The target was endoribonuclease L-PSP from Coriobacteriia.

Target sequence: MKYSINAALAPEALGPYSQGTTAGRLVFAAGQVAVREDDPSRLVDGGITEQTERVIQIVSVLLAEAGCTLADVAQTTVYLADLDDLDAMNEVYGRHFVTPAPARSVVEVARLPLGALVEMDCVACR

Starting nanobody (VHH), numbered sequentially along the chain: QVQLQESGGGLVQPGGSLRLSCAASGFTSNIVEMRWYRQAPGEEREFVAFIKVRKGKINYADSVKGRFTISRDNGKNTLYLQMNSLKPEDTAVYFCVARIRGSPPSWGQGTQVTVSS

Structure prediction before any mutation:
């Protein structure tokens, strides 16, 4: 059966979606942008490095609600506003997603919510 | 390598303005983003603003939004920071930073801005 994740320490879902869902052994984290903890209508200060760090932190909080860590992630999708940020994003990402790393897609998009530089979703297996 | 040289710092009264410049030289074709950071004595470095080279996206720290303007002169590889309505809390060494495709970022030496009556 499908169940919603509702993590108090992660940004509220502002729309017709859940922060994440579980379906059997699979855990899905909704795409996250780097919103501030104190004001989720705004992004953290900084650029791709700071935003990638914050996005991964939010995803970690969501996964923890379902009993998972980043080590349980099987797949990520990373959306970049500018593919010139790939190397800098990878530097942060590689510190968090260690071997065996998730399967991954990275794509450049026209725009992200709030003018974000990066968004990430993932699928974990528990 | 990319070398960065800041200029334009100085002493200014509260409410005043300064314009910082950062000239980039060397292998500048791989610069993908340019930034301003600042650091007050005894404080950690604080992000001020960035500008992306390819798409031109700009962002500011909340503390400077509406008062500071970042810009670039493509023809001369020069980054600018126009600082208006300066406050004593803007006193810091301001650093220019270039993010370079495939390399660690390059930092300038910094330029002192002092806002004092």
């Amino acid at each position: 059966m499908k169940y919603s994740i509702n993590a108090a320490l992660a940004p509220e879902a502002l729309g017709p979606y859940s922060q994440g869902t579980t379906a059997g052994r699979l855990v899905f984290a909704a795409g996250q942008v780097a919103v501030r903890e104190d004001d989720p209508s705004r992004l953290v200060d900084g650029g791709i490095t700071e935003q990638t760090e914050r996005v991964i932190q939010i995803v970690s909080v969501l996964l923890a609600e379902a009993g998972c860590t980043l080590a349980d992630v099987a797949q990520t999708t990373v959306y970049l506003a500018d593919l010139d940020d790939l190397d800098a994003m990878n530097e942060v990402y590689g510190r968090h997603f260690v071997t065996p790393a998730p399967a991954r897609s990275v794509v450049e998009v026209a725009r992200l919510p709030l003018g974000a530089l990066v968004e990430m979703d993932c699928v974990a297996c528990r | 390598q990319v070398q960065l040289q800041e200029s334009g710092g100085g002493l200014v009264q509260p409410g005043g303005s300064l314009r910082l410049s950062c000239a980039a030289s060397g292998f500048t074709s791989n610069i993908v983003e340019m930034r301003w950071y600042r650091q007050a004595p005894g404080e950690e470095r604080e992000f001020v603003a960035f500008i992306k080279v390819r798409k031109g996206k700009i962002n500011y720290a909340d503390s400077v939004k509406g008062r500071f303007t970042i810009s670039r002169d493509n023809g001369k590889n020069t980054l600018y920071l126009q600082m208006n309505s300066l406050k004593p809390e803007d006193t810091a060494v301001y650093f220019c930073v270039a993010r370079i495709r495939g390399s660690p970022p390059s930092w300038g030496q910094g330029t002192q801005v002092t806002v004092s009556s």

All structures and changes in binding described here came from prediction, not from measurement.

The first mutant carried V32->G in the binder's CDR1 and was less likely to bind, by the model, than the starting design, which served as the reference. Glycine removed a small hydrophobic side chain, but neither design could be placed reliably on the target, so no particular contact could be blamed.

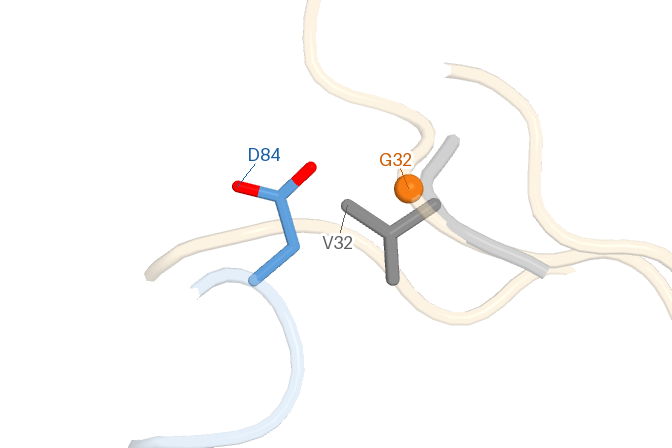
Binder V32->G near target D84, with the old side chain in gray, the new one in orange and target residues in blue. The close-ups each come from a single predicted structure, whose polar contacts are dashed; the text counts only contacts that most of the models share.

With F50->W in CDR2, predicted affinity was essentially unchanged, and the reference was kept. The substitution enlarged an aromatic side chain without giving the nanobody a well-defined position on the target.

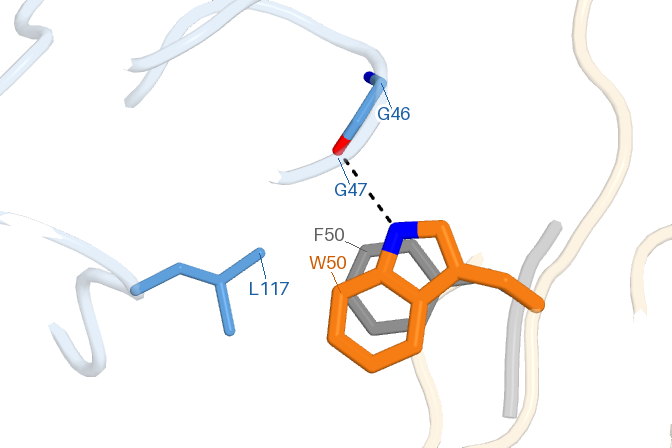
Binder F50->W with target G46, G47 and L117.

The mutant F50->G was expected to be a weaker binder. Since tryptophan had been tolerated, the result suggested some value in side-chain bulk here, although the complex was too uncertain to show what that bulk might touch.

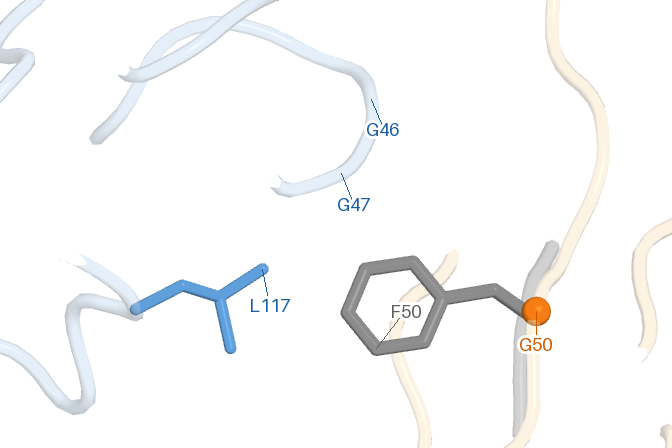
Binder F50->G with target G46, G47 and L117.

For F50->Y, predicted affinity decreased. Tyrosine kept the ring and added only a hydroxyl, so aromatic character alone was evidently not enough in this background. There were no trustworthy contacts to explain the difference.

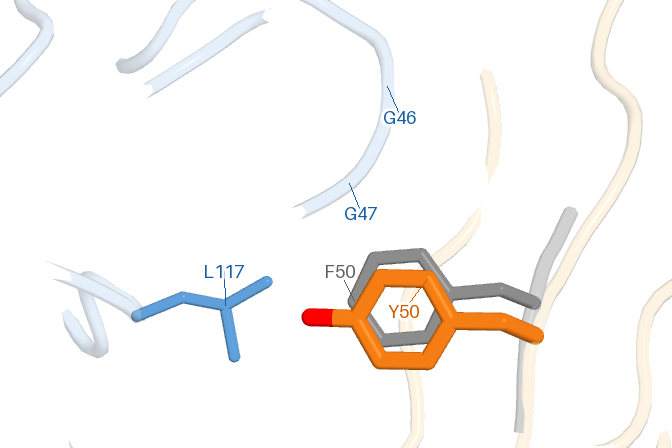
Binder F50->Y with target G46, G47 and L117.

Combining F50->W + R54->Y in CDR2 made binding less likely, by the model. Because F50->W alone had been neutral, suspicion fell on the exchange of a charged arginine for tyrosine, or on the combination. The binding geometry remained unresolved.

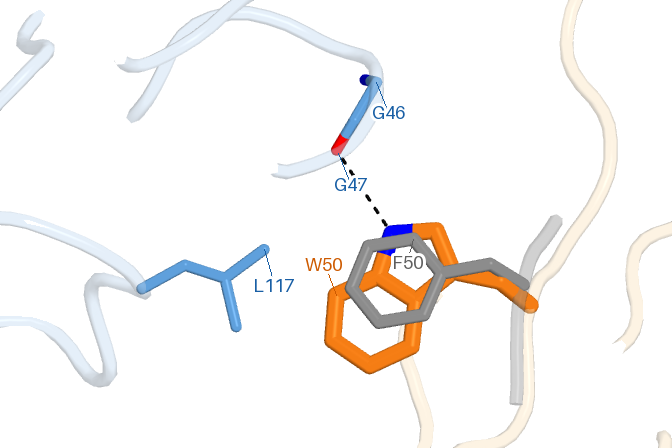
Binder F50->W, from the mutant F50->W + R54->Y, with target G46, G47 and L117.

In CDR1, R35->W decreased predicted affinity. A flexible, positive side chain gave way to a bulky, neutral one, and without a dependable complex the effects of charge and shape could not be separated.

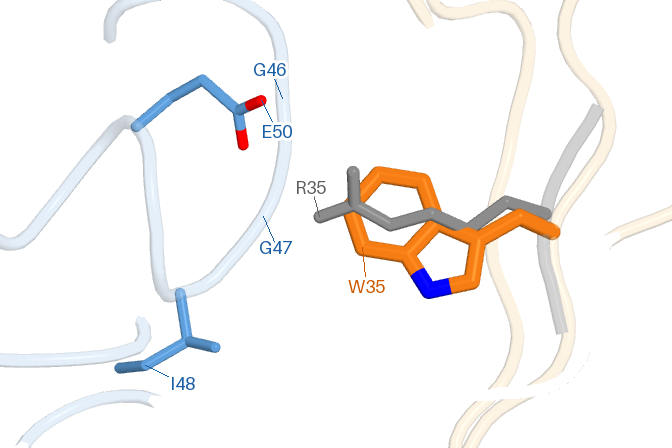
Binder R35->W with target G46, G47, I48 and E50.

The CDR3 substitution R101->S was expected to give a weaker binder. Serine had neither the reach nor the charge of arginine, but the model settled on no arrangement that could show which mattered.

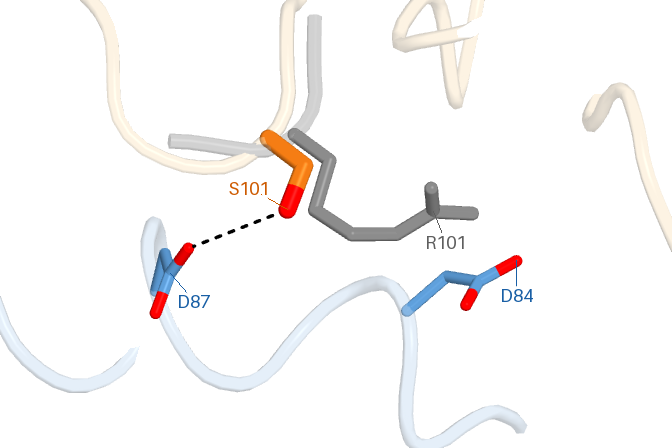
Binder R101->S with target D84 and D87.

After K57->E in CDR2, predicted affinity decreased. Several mutants that gave up a positive charge had now fared poorly, hinting at an acidic partner surface. With the nanobody's placement still in doubt, this was only an inference.

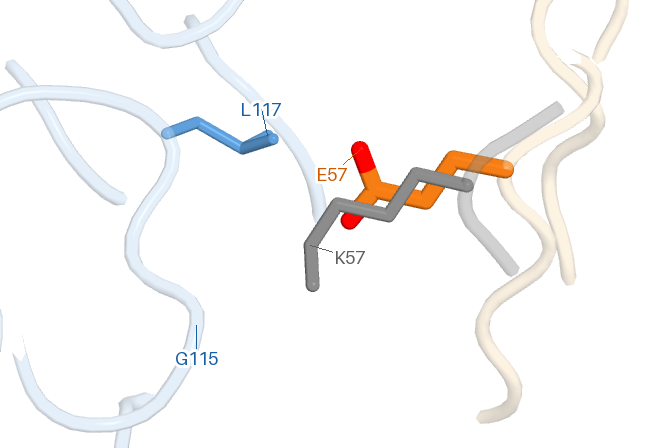
Binder K57->E with target G115 and L117.

The mutant R99->Y + G102->N in CDR3 was less likely to bind, by the model. It lost both a positive charge and a flexible glycine, and no reliable contacts distinguished their effects. The starting design remained the reference.

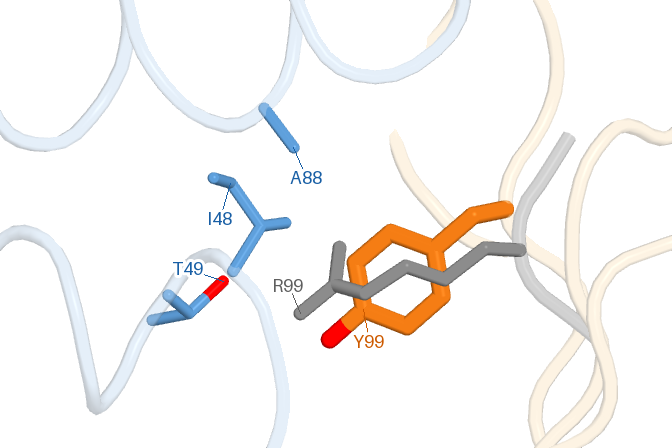
Binder R99->Y, from the mutant R99->Y + G102->N, with target I48, T49 and A88.

With K52->H in CDR2, the modelled interface improved greatly. Where the lysine design had no settled position, this mutant adopted a well-defined one, with binder H52 resting against target D82 and L117 and hydrogen bonding to target D85. A compact ring able both to pack and to hydrogen bond probably suited this mixed acidic and hydrophobic patch better than a long, flexible lysine. Positive charge was therefore not preferred everywhere. The mutant became the reference.

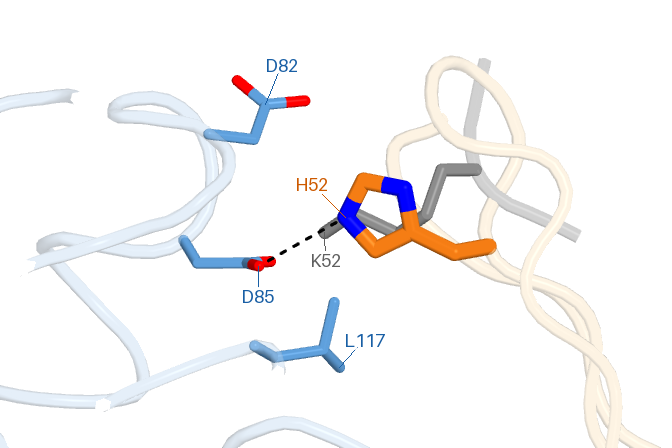
Binder K52->H with target D82, D85 and L117.

Adding R54->K + K57->M in CDR2 brought a large increase in predicted affinity. Binder R54 had formed salt bridges with target D82 and E108; K54 still lay against D82 but bridged D82 and D84. Binder K57 had touched target G115, whereas M57 met target L117, a plausible hydrophobic match. Elsewhere, binder F50 lost contact with L117, and binder K55 lost its hydrogen bond to the backbone of target A81. The gains apparently outweighed these losses, though neither substitution could be credited alone. Both were carried into the new reference.

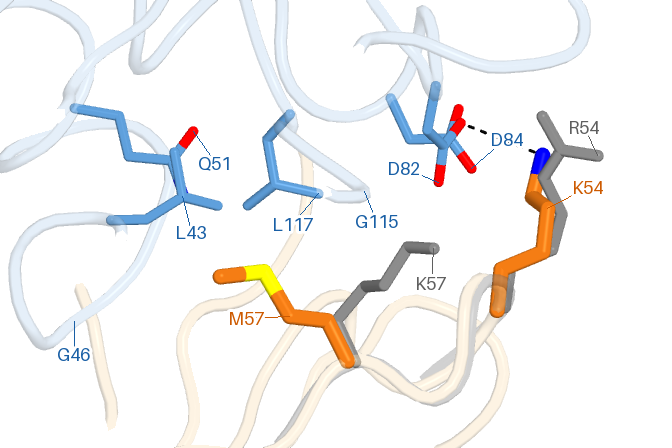
Binder R54->K + K57->M with target residues including D82, D84, G115 and L117.

The modelled interface deteriorated sharply with F50->H + N59->W in CDR2. In the reference, binder F50 lay over target G46 and G47, while binder N59 touched target D45 and hydrogen bonded to the G46 backbone. The mutant could no longer be placed with confidence. Glycines leave the backbone accessible to flat rings and small polar groups, and a more polar ring together with a bulky tryptophan may have spoiled that fit. The share due to each was unknown.

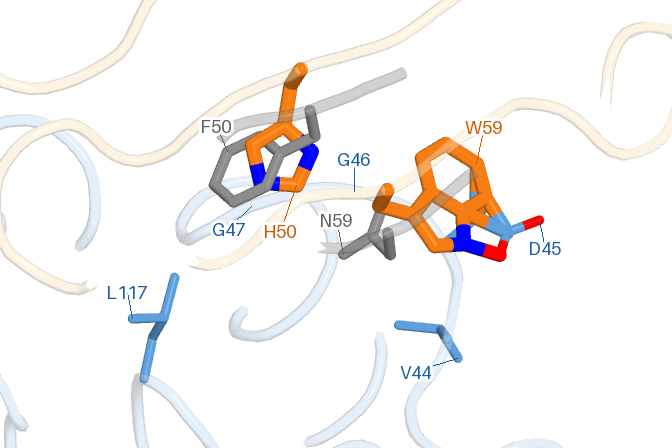
Binder F50->H + N59->W with target V44, D45, G46, G47 and L117.

The mutant M57->I was expected to be a weaker binder. Methionine had packed against target L117, but isoleucine only grazed that residue and target G115. Hydrophobicity alone thus seemed insufficient: the longer, unbranched methionine probably reached a surface that the branched isoleucine could not cover.

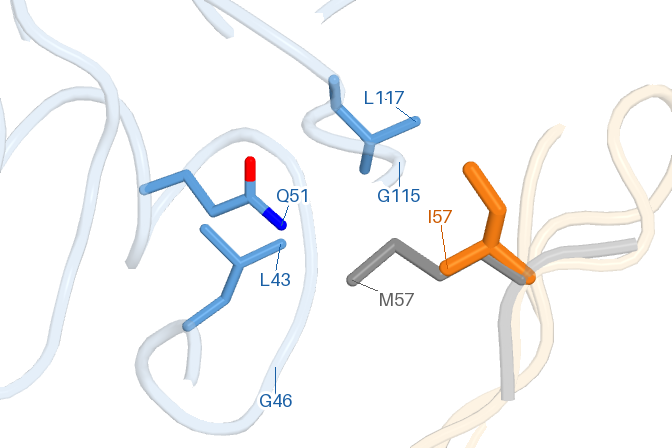
Binder M57->I with target L43, G46, Q51, G115 and L117.

For K54->R + N59->P, predicted affinity decreased steeply. Binder R54 again paired with target D82 and E108 instead of D82 and D84, and binder K55 recovered its hydrogen bond to target A81. Binder P59 touched target G46 but lacked asparagine's hydrogen bond to it and its contact with target D45. Proline's inability to donate a hydrogen bond offered one explanation, but the return to arginine could also have contributed.

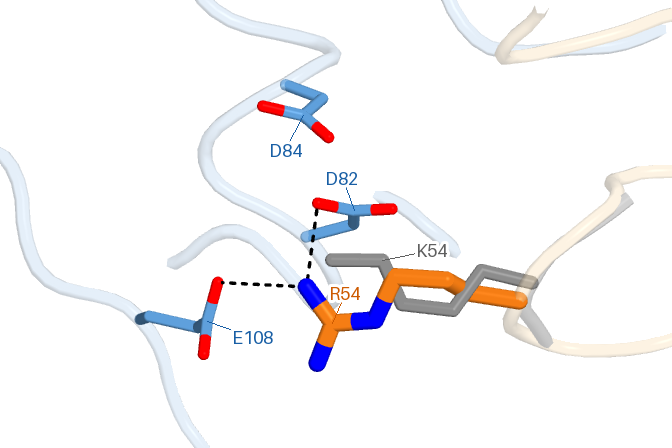
Binder K54->R, from the mutant K54->R + N59->P, with target D82, D84 and E108.

The CDR3 substitution I100->A made binding more likely, by the model. Neither side chain made a persistent contact with the target, so contacts did not explain the gain; an indirect effect on the loop's shape was possible. This mutant became the reference.

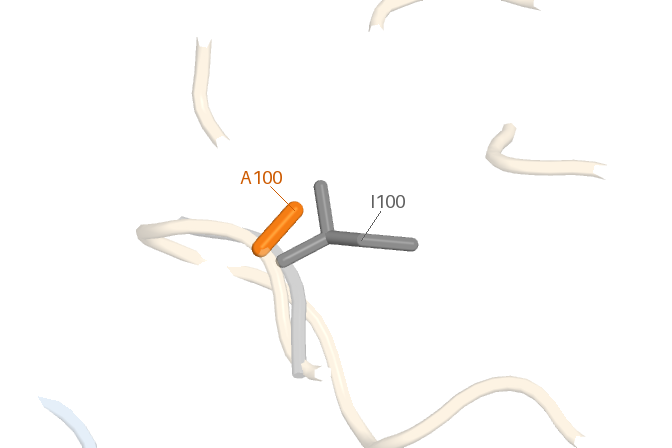
Binder I100->A, with no target residue near enough to be drawn.

With N59->L, the modelled interface deteriorated greatly. Leucine packed against target D45 and G46 but could not supply asparagine's hydrogen bond to the G46 backbone, and a new salt bridge between binder K54 and target E108 did not compensate. Because the side chains were similar in size, this single substitution pointed to the amide as the important feature, consistent with the earlier mutants containing W59 or P59.

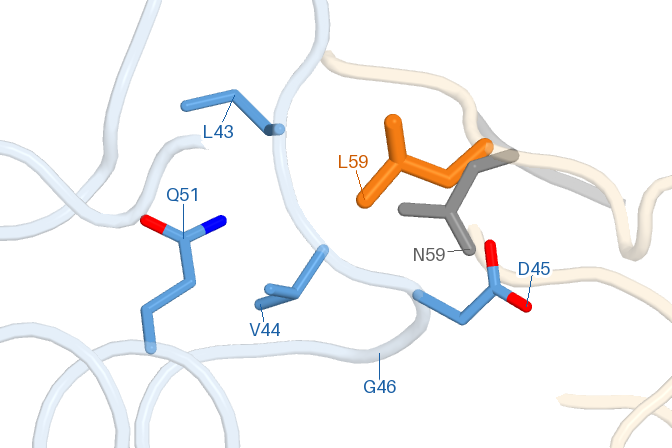
Binder N59->L with target L43, V44, D45, G46 and Q51.

The mutant R99->D was expected to be a much weaker binder. Binder R99 had formed salt bridges with target D85 and D87 and leaned against target A88, whereas aspartate made no lasting contact. The reversal presumably replaced attraction with repulsion at this acidic helix. Binder E33 gained contacts with target G47 and I48, including a hydrogen bond to the I48 backbone, but these did not make up the loss.

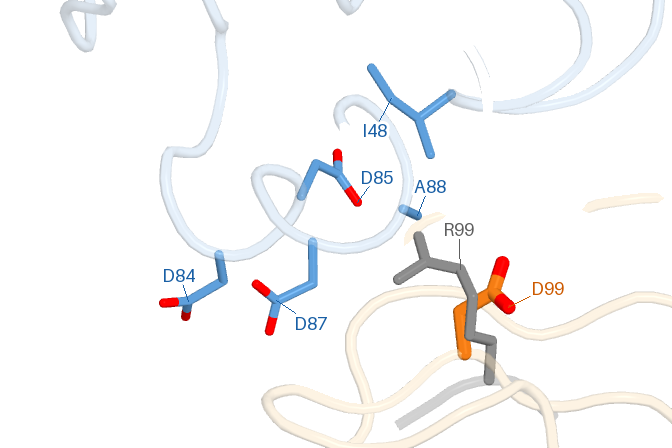
Binder R99->D with target I48, D84, D85, D87 and A88.

After F50->Y + S103->P, predicted affinity stayed about the same, and the reference was retained. Binder Y50 covered target G46 and G47 as phenylalanine had. In CDR3, S103 had only brushed target D87, so little seemed lost when proline made no stable contact. F50->Y had been unfavorable in the starting design; either the changed background or the accompanying proline might have accounted for its tolerance here.

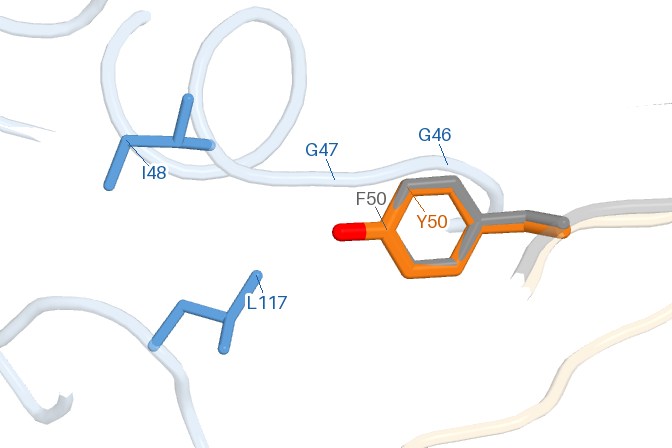
Binder F50->Y, from the mutant F50->Y + S103->P, with target G46, G47, I48 and L117.

The best design overall carried K52->H + R54->K + K57->M + I100->A. It had a confidently modelled interface and was expected to be a much stronger binder than the starting nanobody.

Final sequence: QVQLQESGGGLVQPGGSLRLSCAASGFTSNIVEMRWYRQAPGEEREFVAFIHVKKGMINYADSVKGRFTISRDNGKNTLYLQMNSLKPEDTAVYFCVARARGSPPSWGQGTQVTVSS

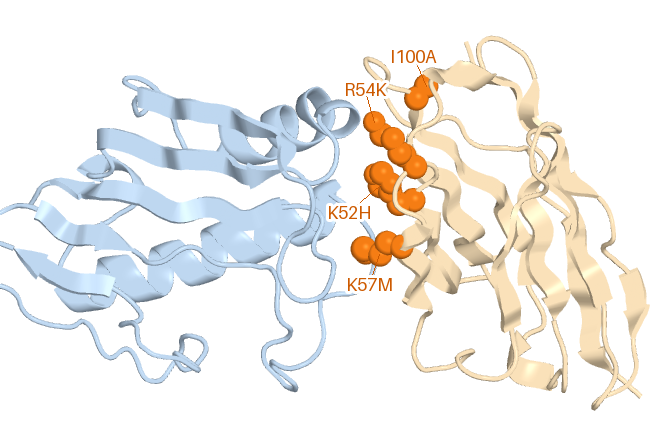
The whole final complex, with the target in pale blue, the binder in pale orange and side chains that differ from the start as orange spheres.

Against this target, the predictions favored positive side chains facing the acidic stretch from D82 to D87. Binder K54 paired with target D82 and D84, binder R99 with target D85 and D87, and binder R101 with target D84. Beyond that stretch, binder R35 paired with target E50, and the binder's framework residue D62 with target R36 and R42.

Around target L117, the favored design had a compact, hydrogen-bonding histidine at binder position 52 and a long, flexible, hydrophobic methionine at 57. Along the target loop from D45 to G47, it had aromatic rings at binder positions 47 and 50 and an asparagine at 59 to hydrogen bond to the backbone. Alanine was preferred to isoleucine at binder position 100, although it had no steady partner on the target.

The changes to avoid in the binder, by these predictions, were reversing the charge at 99, giving up the amide at 59, and placing lysine at 52 or isoleucine at 57. With less structural support, the predictions also favored keeping the arginines at 35 and 101 and avoiding glutamate at 57 or glycine at 32 or 50.